# Mutating an antibody Fv against a death effector domain

The target is the DED domain of rat (Rattus norvegicus) death effector domain-containing protein.

Target sequence: SLHRMFDIVGTHLTHRDVRVLSFLFVDVIDDHERGLIRNGRDFLLALERQGRCDESNFRQVLQLLRIITRHDLLPYVTL

Starting heavy (HC) and light (LC) chains, each numbered sequentially: VH: QVQLVQSGAEVKKPGSSVKVSCKASGYTSSGFAISWVRQAPGQGLEWIGGIDSSNGNTNYNAKFQGRVTITVDKSTTTAYMELSSLRSEDTAVYFCARNVLFDNDHAMDVWGQGTTVTVSS VL: DIQMTQSPSSLSASVGDRVTITCKASQSIDDYLAWYQQKPGKAPKFLIYAADVLQSGVPDRFSGSGSGTDFTLTISSLQPEDFATYFCQQFDSVPATFGQGTKLEIK

The predicted pose of the binder on its target:
Amino acid sequence: SLHRMFDIVGTHLTHRDVRVLSFLFVDVIDDHERGLIRNGRDFLLALERQGRCDESNFRQVLQLLRIITRHDLLPYVTL
Amino acid sequence: QVQLVQSGAEVKKPGSSVKVSCKASGYTSSGFAISWVRQAPGQGLEWIGGIDSSNGNTNYNAKFQGRVTITVDKSTTTAYMELSSLRSEDTAVYFCARNVLFDNDHAMDVWGQGTTVTVSS
Amino acid sequence: DIQMTQSPSSLSASVGDRVTITCKASQSIDDYLAWYQQKPGKAPKFLIYAADVLQSGVPDRFSGSGSGTDFTLTISSLQPEDFATYFCQQFDSVPATFGQGTKLEIK
């Protein structure tokens, strides 16, 4: 499911990955929600709450992994 | 699009105080974090301190501790920096800037136009 | 406080040149480093977050690299509009501190 994918991918995102993603999405995710992000899973959940991904649309997650050069994680998104 | 607009230039006497305002526009519904940075003529940049509007937390450069107060008015989305006991070496352009992230991430992605403060007898 | 030392303090270069500016921290700051460009009479302009991530709208001739204590800003093909002073800034610890700046002049 979507949230199982978030758990797998989120666990593998480094602290730097999360900071860079939060920076790149500074104008997308509400400032309040950005302050609550502590790990990769929190980031992905915040992205979902902003309507940027759901069970039928995970293209944004693929894009963000490519942007931060985490191509090693792409296979987990489509399972 | 976030923009920061600062109050106008000030000329002050030694021993007095100055309060510079920094109004954010371009709407954000939850809050913002602002740093203040100054630049003396012909010199580099010096971080003064910052405030996170979501919780009111401030951080100050120890060099200014006791002389600076940074506040925010959430209803007008305006941050303020007040510097007291002014001396001639406080003559500088004072900038406000939006912090990229909350808390201790003081990288600054949006800057105000600057406010020139001149302290002279 | 973490001291940031830039090299060189100034340099002159021609349009089309590759320019490299370095920044050294007095202790490890991991990748908590930003780069700024400042033109005379203007506020600094944010260029690079976390050592190597370009701000939106910054031309791709700008790049950053480094981690720990040694960092580099590179302009791959210098343009006339790149005349400015460049500052590095650490944001690993309070107080945030800036390098002294590198003034880039175009011949």
């Amino acid at each position: 499911s979507l949230h199982r994918m978030f758990d797998i991918v989120g666990t593998h995102l480094t602290h730097r990955d999360v900071r860079v993603l939060s920076f790149l999405f500074v104008d997308v995710i509400d400032d309040h929600e950005r302050g609550l992000i502590r790990n990769g899973r929190d980031f992905l959940l915040a992205l979902e709450r902003q309507g940027r991904c759901d069970e039928s649309n995970f293209r944004q997650v693929l894009q963000l992994l490519r942007i931060i050069t985490r191509h090693d994680l792409l296979p987990y998104v489509t399972l | 699009q976030v923009q920061l607009v600062q109050s106008g230039a000030e000329v002050k006497k030694p021993g007095s105080s100055v309060k510079v305002s920094c109004k954010a526009s371009g709407y954000t519904s939850s809050g913002f974090a602002i740093s203040w940075v100054r630049q003396a003529p012909g010199q580099g940049l010096e971080w003064i301190g910052g405030i996170d509007s979501s919780n009111g937390n401030t951080n100050y450069n120890a060099k200014f501790q006791g002389r600076v107060t940074i506040t925010v008015d959430k209803s007008t989305t305006t941050a303020y920096m007040e510097l007291s006991s002014l001396r001639s070496e406080d003559t500088a352009v004072y900038f406000c800037a939006r912090n990229v992230l909350f808390d201790n991430d003081h990288a600054m992605d949006v800057w105000g136009q600057g406010t020139t403060v001149t302290v002279s007898s | 406080d973490i001291q940031m030392t830039q090299s060189p303090s100034s340099l002159s270069a021609s349009v089309g040149d590759r320019v490299t500016i370095t920044c050294k921290a007095s202790q490890s700051i991991d990748d908590y480093l930003a780069w700024y460009q400042q033109k005379p009479g203007k506020a600094p302009k944010f260029l690079i977050y976390a050592a190597d991530v370009l701000q939106s709208g910054v031309p791709d001739r700008f790049s950053g690299s480094g981690s720990g204590t040694d960092f580099t800003l590179t302009i791959s093909s210098l343009q006339p509009e790149d005349f400015a002073t460049y500052f590095c800034q650490q944001f690993d610890s309070v107080p945030a501190t800036f390098g002294q700046g590198t003034k880039l002049e175009i011949k």

All structures and outcomes here are computed predictions, and none has been tested by experiment.

## 1. HC G31R, R98F, V100Q and L101Q

Entry note: this mutant is predicted to bind less tightly than the running best, the starting design. Beforehand, HC Arg98 forms a salt bridge with target Asp27, and HC Val100 rests against target Phe23 while making a backbone hydrogen bond to target Arg34. HC Leu101 meets target Ser22, and HC Gly31 grazes target Asp31. The mutant cannot be placed reliably on the target, so its contacts are unknown and no single mutation can be blamed.

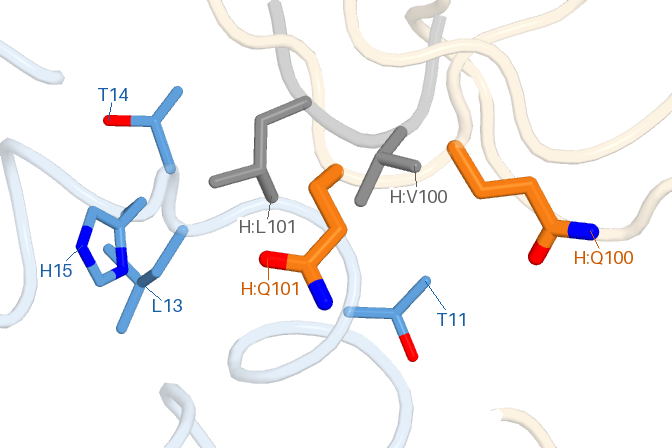
HC L101Q and V100Q near target Thr11, Leu13, Thr14 and His15, with the old binder overlaid on the new pose, old side chains gray, new ones orange and target residues blue. The close-ups each come from a single predicted structure, whose polar contacts are dashed; the text follows the consensus of the predictions, so the two can differ.

## 2. HC S29H, V100W and F102K with LC L54Y

Status of these mutations: predicted affinity diminished versus the running best. HC Ser29 and LC Leu54 originally just brush the target, whereas HC Val100 and Phe102, in CDR-H3, lie against target Phe23 and Asp31, respectively. No dependable pose emerges afterwards. Added bulk and charge in CDR-H3 may disturb the fit, but the effects cannot be separated.

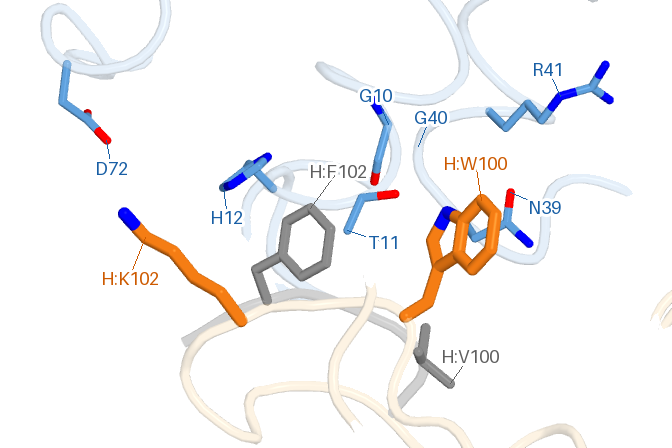
HC V100W and F102K near target Thr11, His12, Asn39 and Arg41, with the old binder overlaid on the new pose.

## 3. LC Y49F

Taken on its own, LC Y49F appears binding-neutral in the prediction. This framework tyrosine sits against target Arg19 and Phe23. Phenylalanine keeps both contacts and adds target Val20, while HC Asp105 gains a salt bridge to target Arg19. The hydroxyl seems dispensable, but the added contacts bring no evident benefit, and the mutation is not kept.

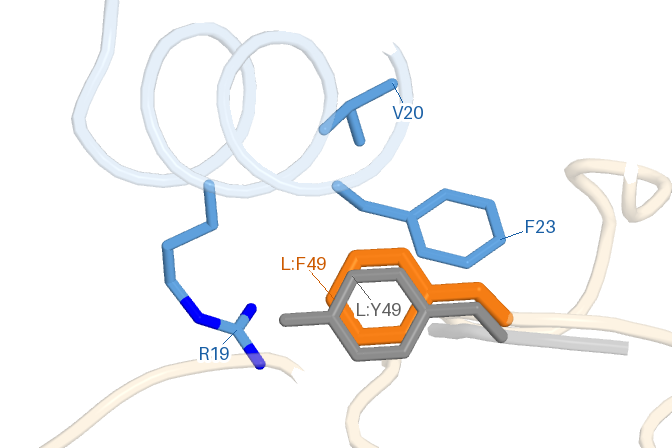
LC Y49F with target Arg19, Val20 and Phe23.

## 4. LC L54S

Once LC L54S is made, the binder is expected to grip about as tightly as the running best. Either side chain at this CDR-L2 position only skims target Phe23, which may explain the tolerance. Elsewhere, HC CDR-H1 gains contacts with target Asp30, Asp31 and His32, while HC Leu101 leaves target Ser22. LC Asp31 loses its packing against target Arg16 and its salt bridge to target Arg19. Leucine stays.

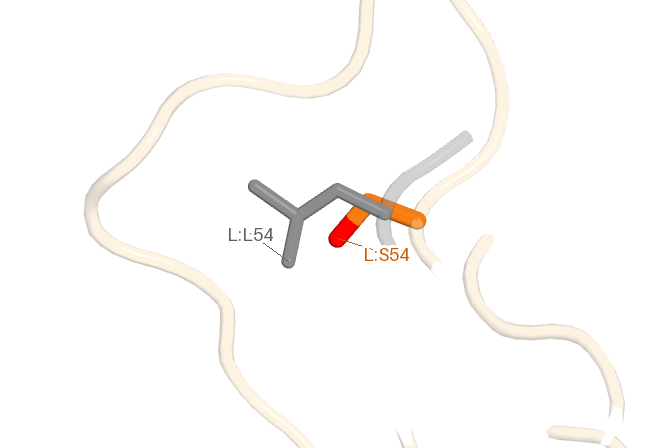
LC L54S, with no target residue near enough to draw.

## 5. HC F32E

Binding is evaluated for HC F32E, which is predicted to hurt it. HC Phe32, in CDR-H1, has no consistent target contact, and the mutant's placement is uncertain, so contacts do not explain the loss. The ring might support the loop, or glutamate might be unwelcome near target Asp31.

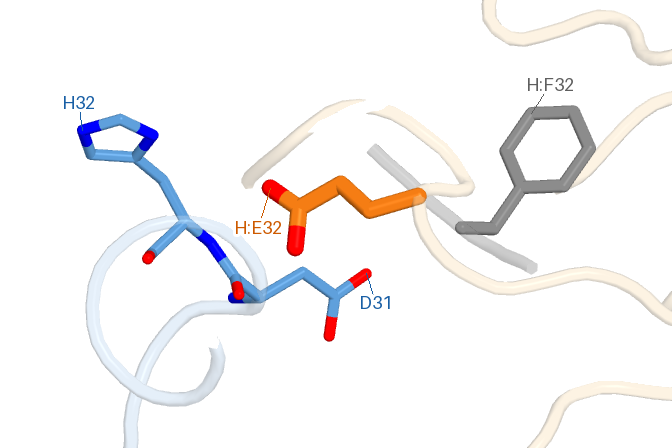
HC F32E with target Asp31 and His32.

## 6. HC V100M and D105E with LC A50E and Q55L

With these mutations, affinity is predicted to decrease. In the running best, HC Val100 and LC Gln55 both contact target Phe23, LC Ala50 makes a backbone hydrogen bond to target Arg16, and HC Asp105 grazes target Arg19. The mutant yields no trustworthy pose. Longer side chains could crowd this surface, although no individual cause is isolated.

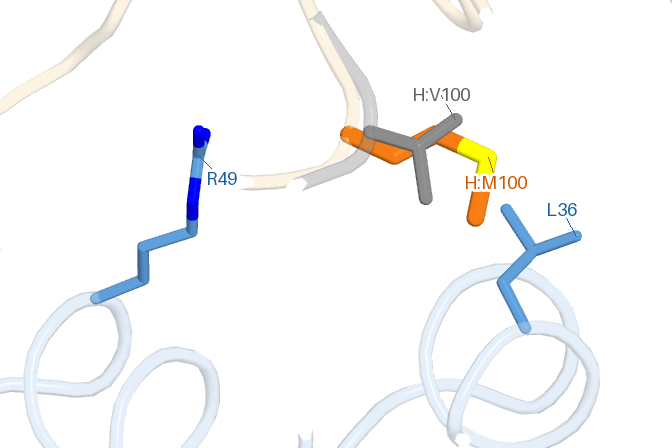
HC V100M near target Leu36 and Arg49, with the old binder overlaid on the new pose.

## 7. HC R98E

Entry note: the HC R98E variant is modelled to bind less tightly than the running best, still the starting design. At the base of CDR-H3, HC Arg98 pairs with target Asp27. With the charge reversed, the binder finds no convincing position. The likely reason is that an attraction to this acidic part of the target becomes a repulsion.

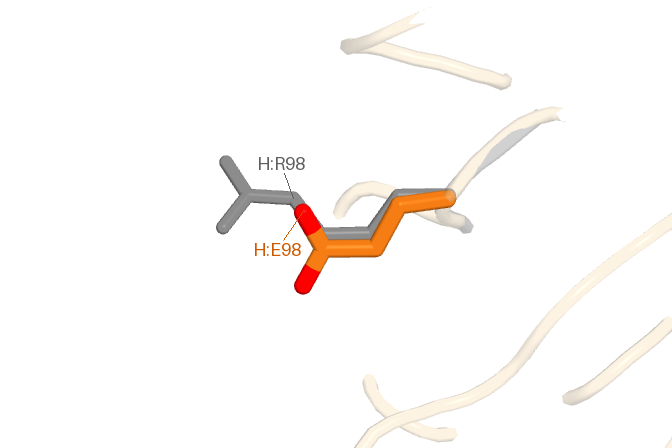
HC R98E, with the old binder overlaid on the new pose and no target residue near enough to draw.

## 8. HC G31I, S54Y and D109L with LC Q55N

Status of these mutations: predicted affinity greatly improved over the running best. HC Gly31 only grazes target Asp31 and HC Ser54, in CDR-H2, has no steady partner, but their replacements both settle against target His32. In CDR-H3, HC Leu109 packs against target Val26, which aspartate hardly reaches. LC Asn55 preserves glutamine's contact with target Phe23, while HC Leu101 leaves target Ser22.

Covering an imidazole ring and a valine with nonpolar and aromatic side chains plausibly explains the gain, although credit belongs to the set. All four mutations carry forward into the new running best.

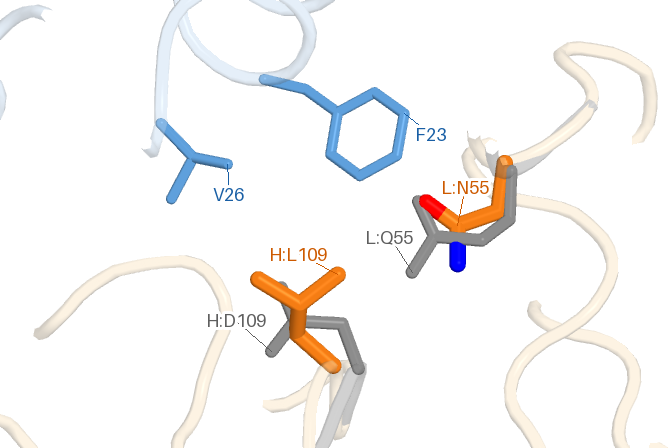
HC D109L and LC Q55N with target Phe23 and Val26.

## 9. LC Y32N

Taken on its own, LC Y32N appears to disfavor binding in the model. The CDR-L1 tyrosine lies against target Arg19, whereas asparagine hydrogen-bonds to it. HC Phe102 gains contact with target Gly35 and HC Asp105 forms a salt bridge with target Arg19, without making up the difference. A broad aromatic face may suit this arginine better than a small amide does. Tyrosine stays.

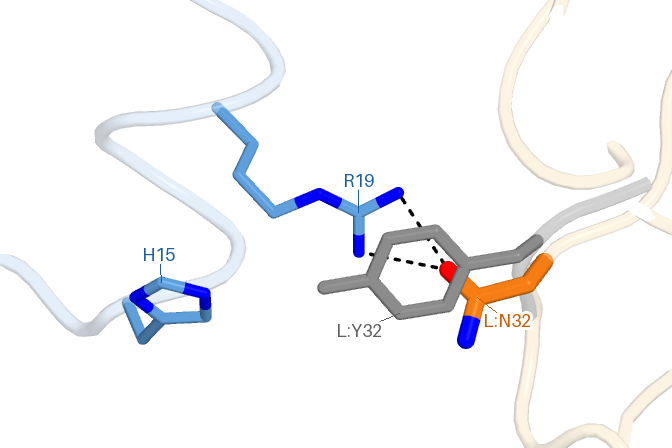
LC Y32N with target His15 and Arg19.

## 10. HC A33S, Y54S and N104D with LC N55D

Once these mutations are made, the modelled binder probably grips more loosely than the running best. Reverting HC Tyr54 removes its contact with target His32. HC positions 33 and 104 lack steady contacts before and after, LC Asp55 stays against target Phe23, and HC Phe102 gains target Gly35. Either the lost ring or the added negative charge could be responsible. None is kept.

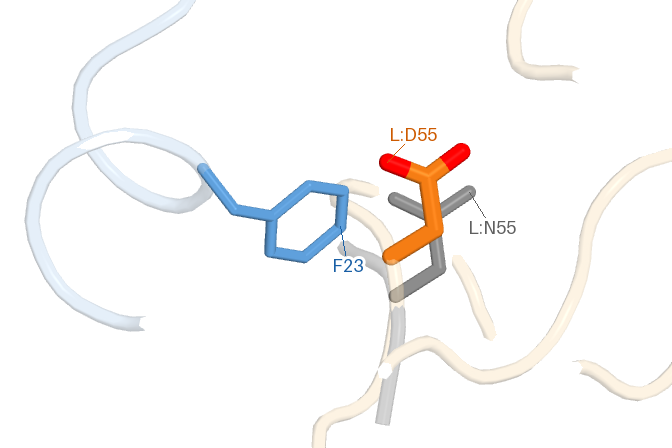
LC N55D with target Phe23.

## 11. HC F32Y and F102D with LC Y32E and N55E

Binding is evaluated for this combination, which is predicted to hurt it severely. HC Phe102 lies against target Asp31, but its replacement only brushes target Gly35. LC Glu32 hardly reaches target Arg19, the tyrosine's partner, while LC Glu55 remains against target Phe23. Also lost are the contacts of HC Tyr54 with target His32, HC Leu101 with target Arg34, and LC Ala50 with target Arg16.

HC Tyr32 turns a glancing contact into packing and hydrogen bonds around target Asp31 and His32, and HC Ser29 engages target Asp30. Trading aromatic rings for acids may outweigh these gains, so new hydrogen bonds alone are a poor guide.

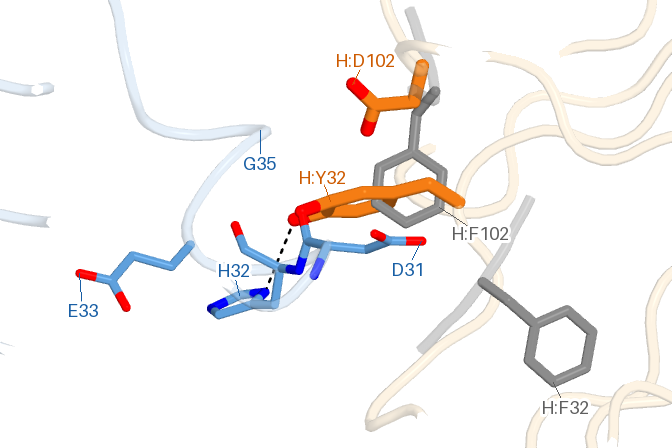
HC F32Y and F102D with target Asp31, His32, Glu33 and Gly35.

## 12. HC R98H

In the event of HC R98H, affinity is expected to decrease. In the running best, still mutant 8, HC Arg98 forms its salt bridge with target Asp31, despite the nearby positive charge of target Arg34. Histidine touches and hydrogen-bonds to that aspartate but is mostly uncharged. HC Leu101 and Phe102 gain contacts, while HC Tyr54 loses target His32. Together with HC R98E, this suggests that a long, positive side chain matters here.

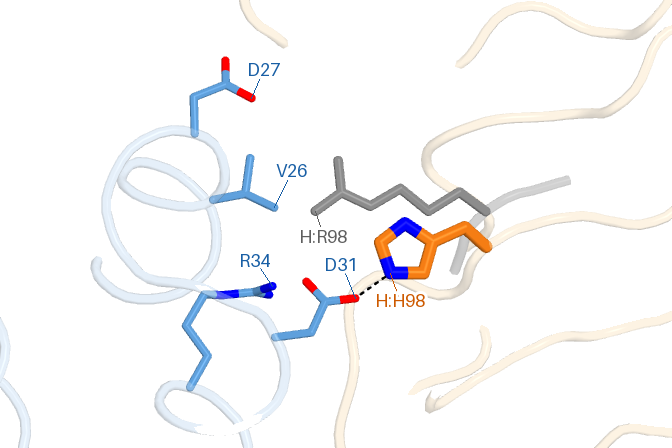
HC R98H with target Val26, Asp27, Asp31 and Arg34.

## 13. HC L101Q

Entry note: the HC L101Q variant is predicted to bind more tightly than the running best. The CDR-H3 leucine rests against target Arg34 and Gly35. Glutamine instead hydrogen-bonds to target Ser22, and HC Phe102 takes over target Gly35. The amide seems to add a polar partner while its neighbor preserves some packing. This mutation also occurs in mutant 1, on a different background, so a losing combination can contain a useful change. It carries forward.

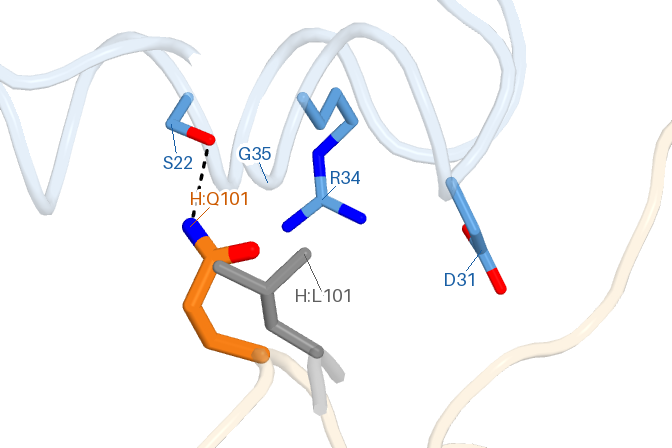
HC L101Q with target Ser22, Asp31, Arg34 and Gly35.

## 14. LC D31W

Status of LC D31W: computed affinity improved over the running best. LC Asp31, in CDR-L1, touches target Arg16 and forms salt bridges with it and target Arg19. Tryptophan gives up those bridges and spreads across target His15, Arg16 and Arg19. HC Asp105 gains a salt bridge to target Arg19, while LC Tyr32 leaves that arginine and HC Phe32 leaves target Asp31. An indole against cationic side chains may be worth more than surface salt bridges that compete with water. The mutation is kept.

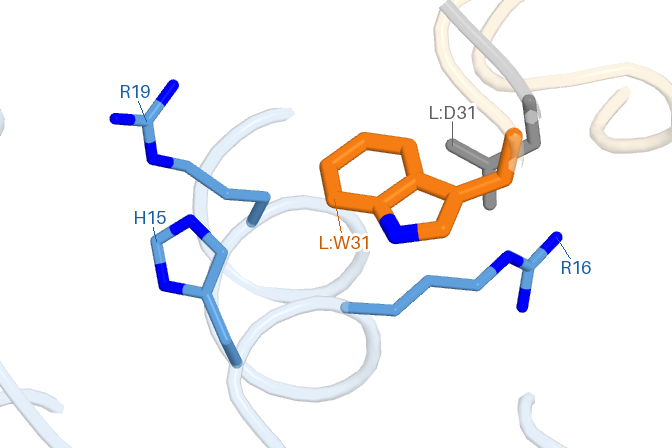
LC D31W with target His15, Arg16 and Arg19.

## The overall best

Mutant 14 is the best design and is predicted to bind far better than the start. It carries HC G31I, S54Y, L101Q and D109L with LC D31W and Q55N.

Final sequences: VH: QVQLVQSGAEVKKPGSSVKVSCKASGYTSSIFAISWVRQAPGQGLEWIGGIDSYNGNTNYNAKFQGRVTITVDKSTTTAYMELSSLRSEDTAVYFCARNVQFDNDHAMLVWGQGTTVTVSS VL: DIQMTQSPSSLSASVGDRVTITCKASQSIDWYLAWYQQKPGKAPKFLIYAADVLNSGVPDRFSGSGSGTDFTLTISSLQPEDFATYFCQQFDSVPATFGQGTKLEIK

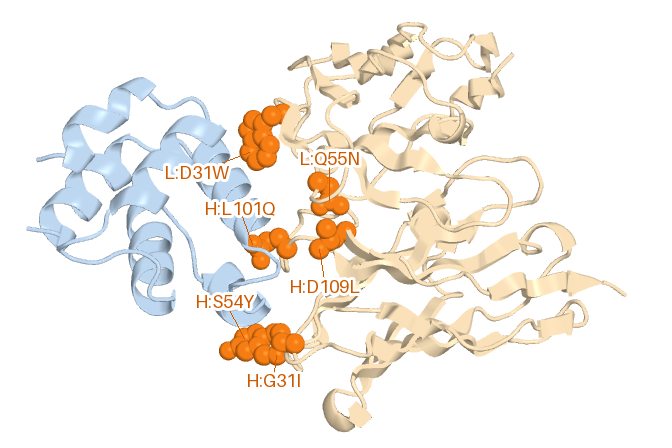
The final complex, with the target pale blue, the binder pale orange and side chains that differ from the start as orange spheres.

## What this target wants

The predictions favor a largely nonpolar cradle around target Phe23, formed by HC Val100 and LC Phe46, Tyr49, Val53 and Asn55, with phenylalanine tolerated at LC 49. As part of one set, they also favor HC Leu109 against target Val26, and HC Ile31 and Tyr54 against target His32.

Around target Arg16 and Arg19, they favor aromatics at LC 31 and 32, with salt bridges supplied by LC Asp52 and HC Asp103 and Asp105. Near target Asp31, they favor arginine at HC 98 beside the retained HC Phe102. Glutamine is preferred to leucine at HC 101, although its hydrogen bond to target Ser22 is not evident in the final complex.

The predictions argue against removing the positive charge at HC 98, shrinking LC Tyr32 to asparagine, or placing glutamate at HC 32. Enlarging HC Val100 or putting a charge at HC 102 also looks unfavorable, though that evidence comes only from combined mutations.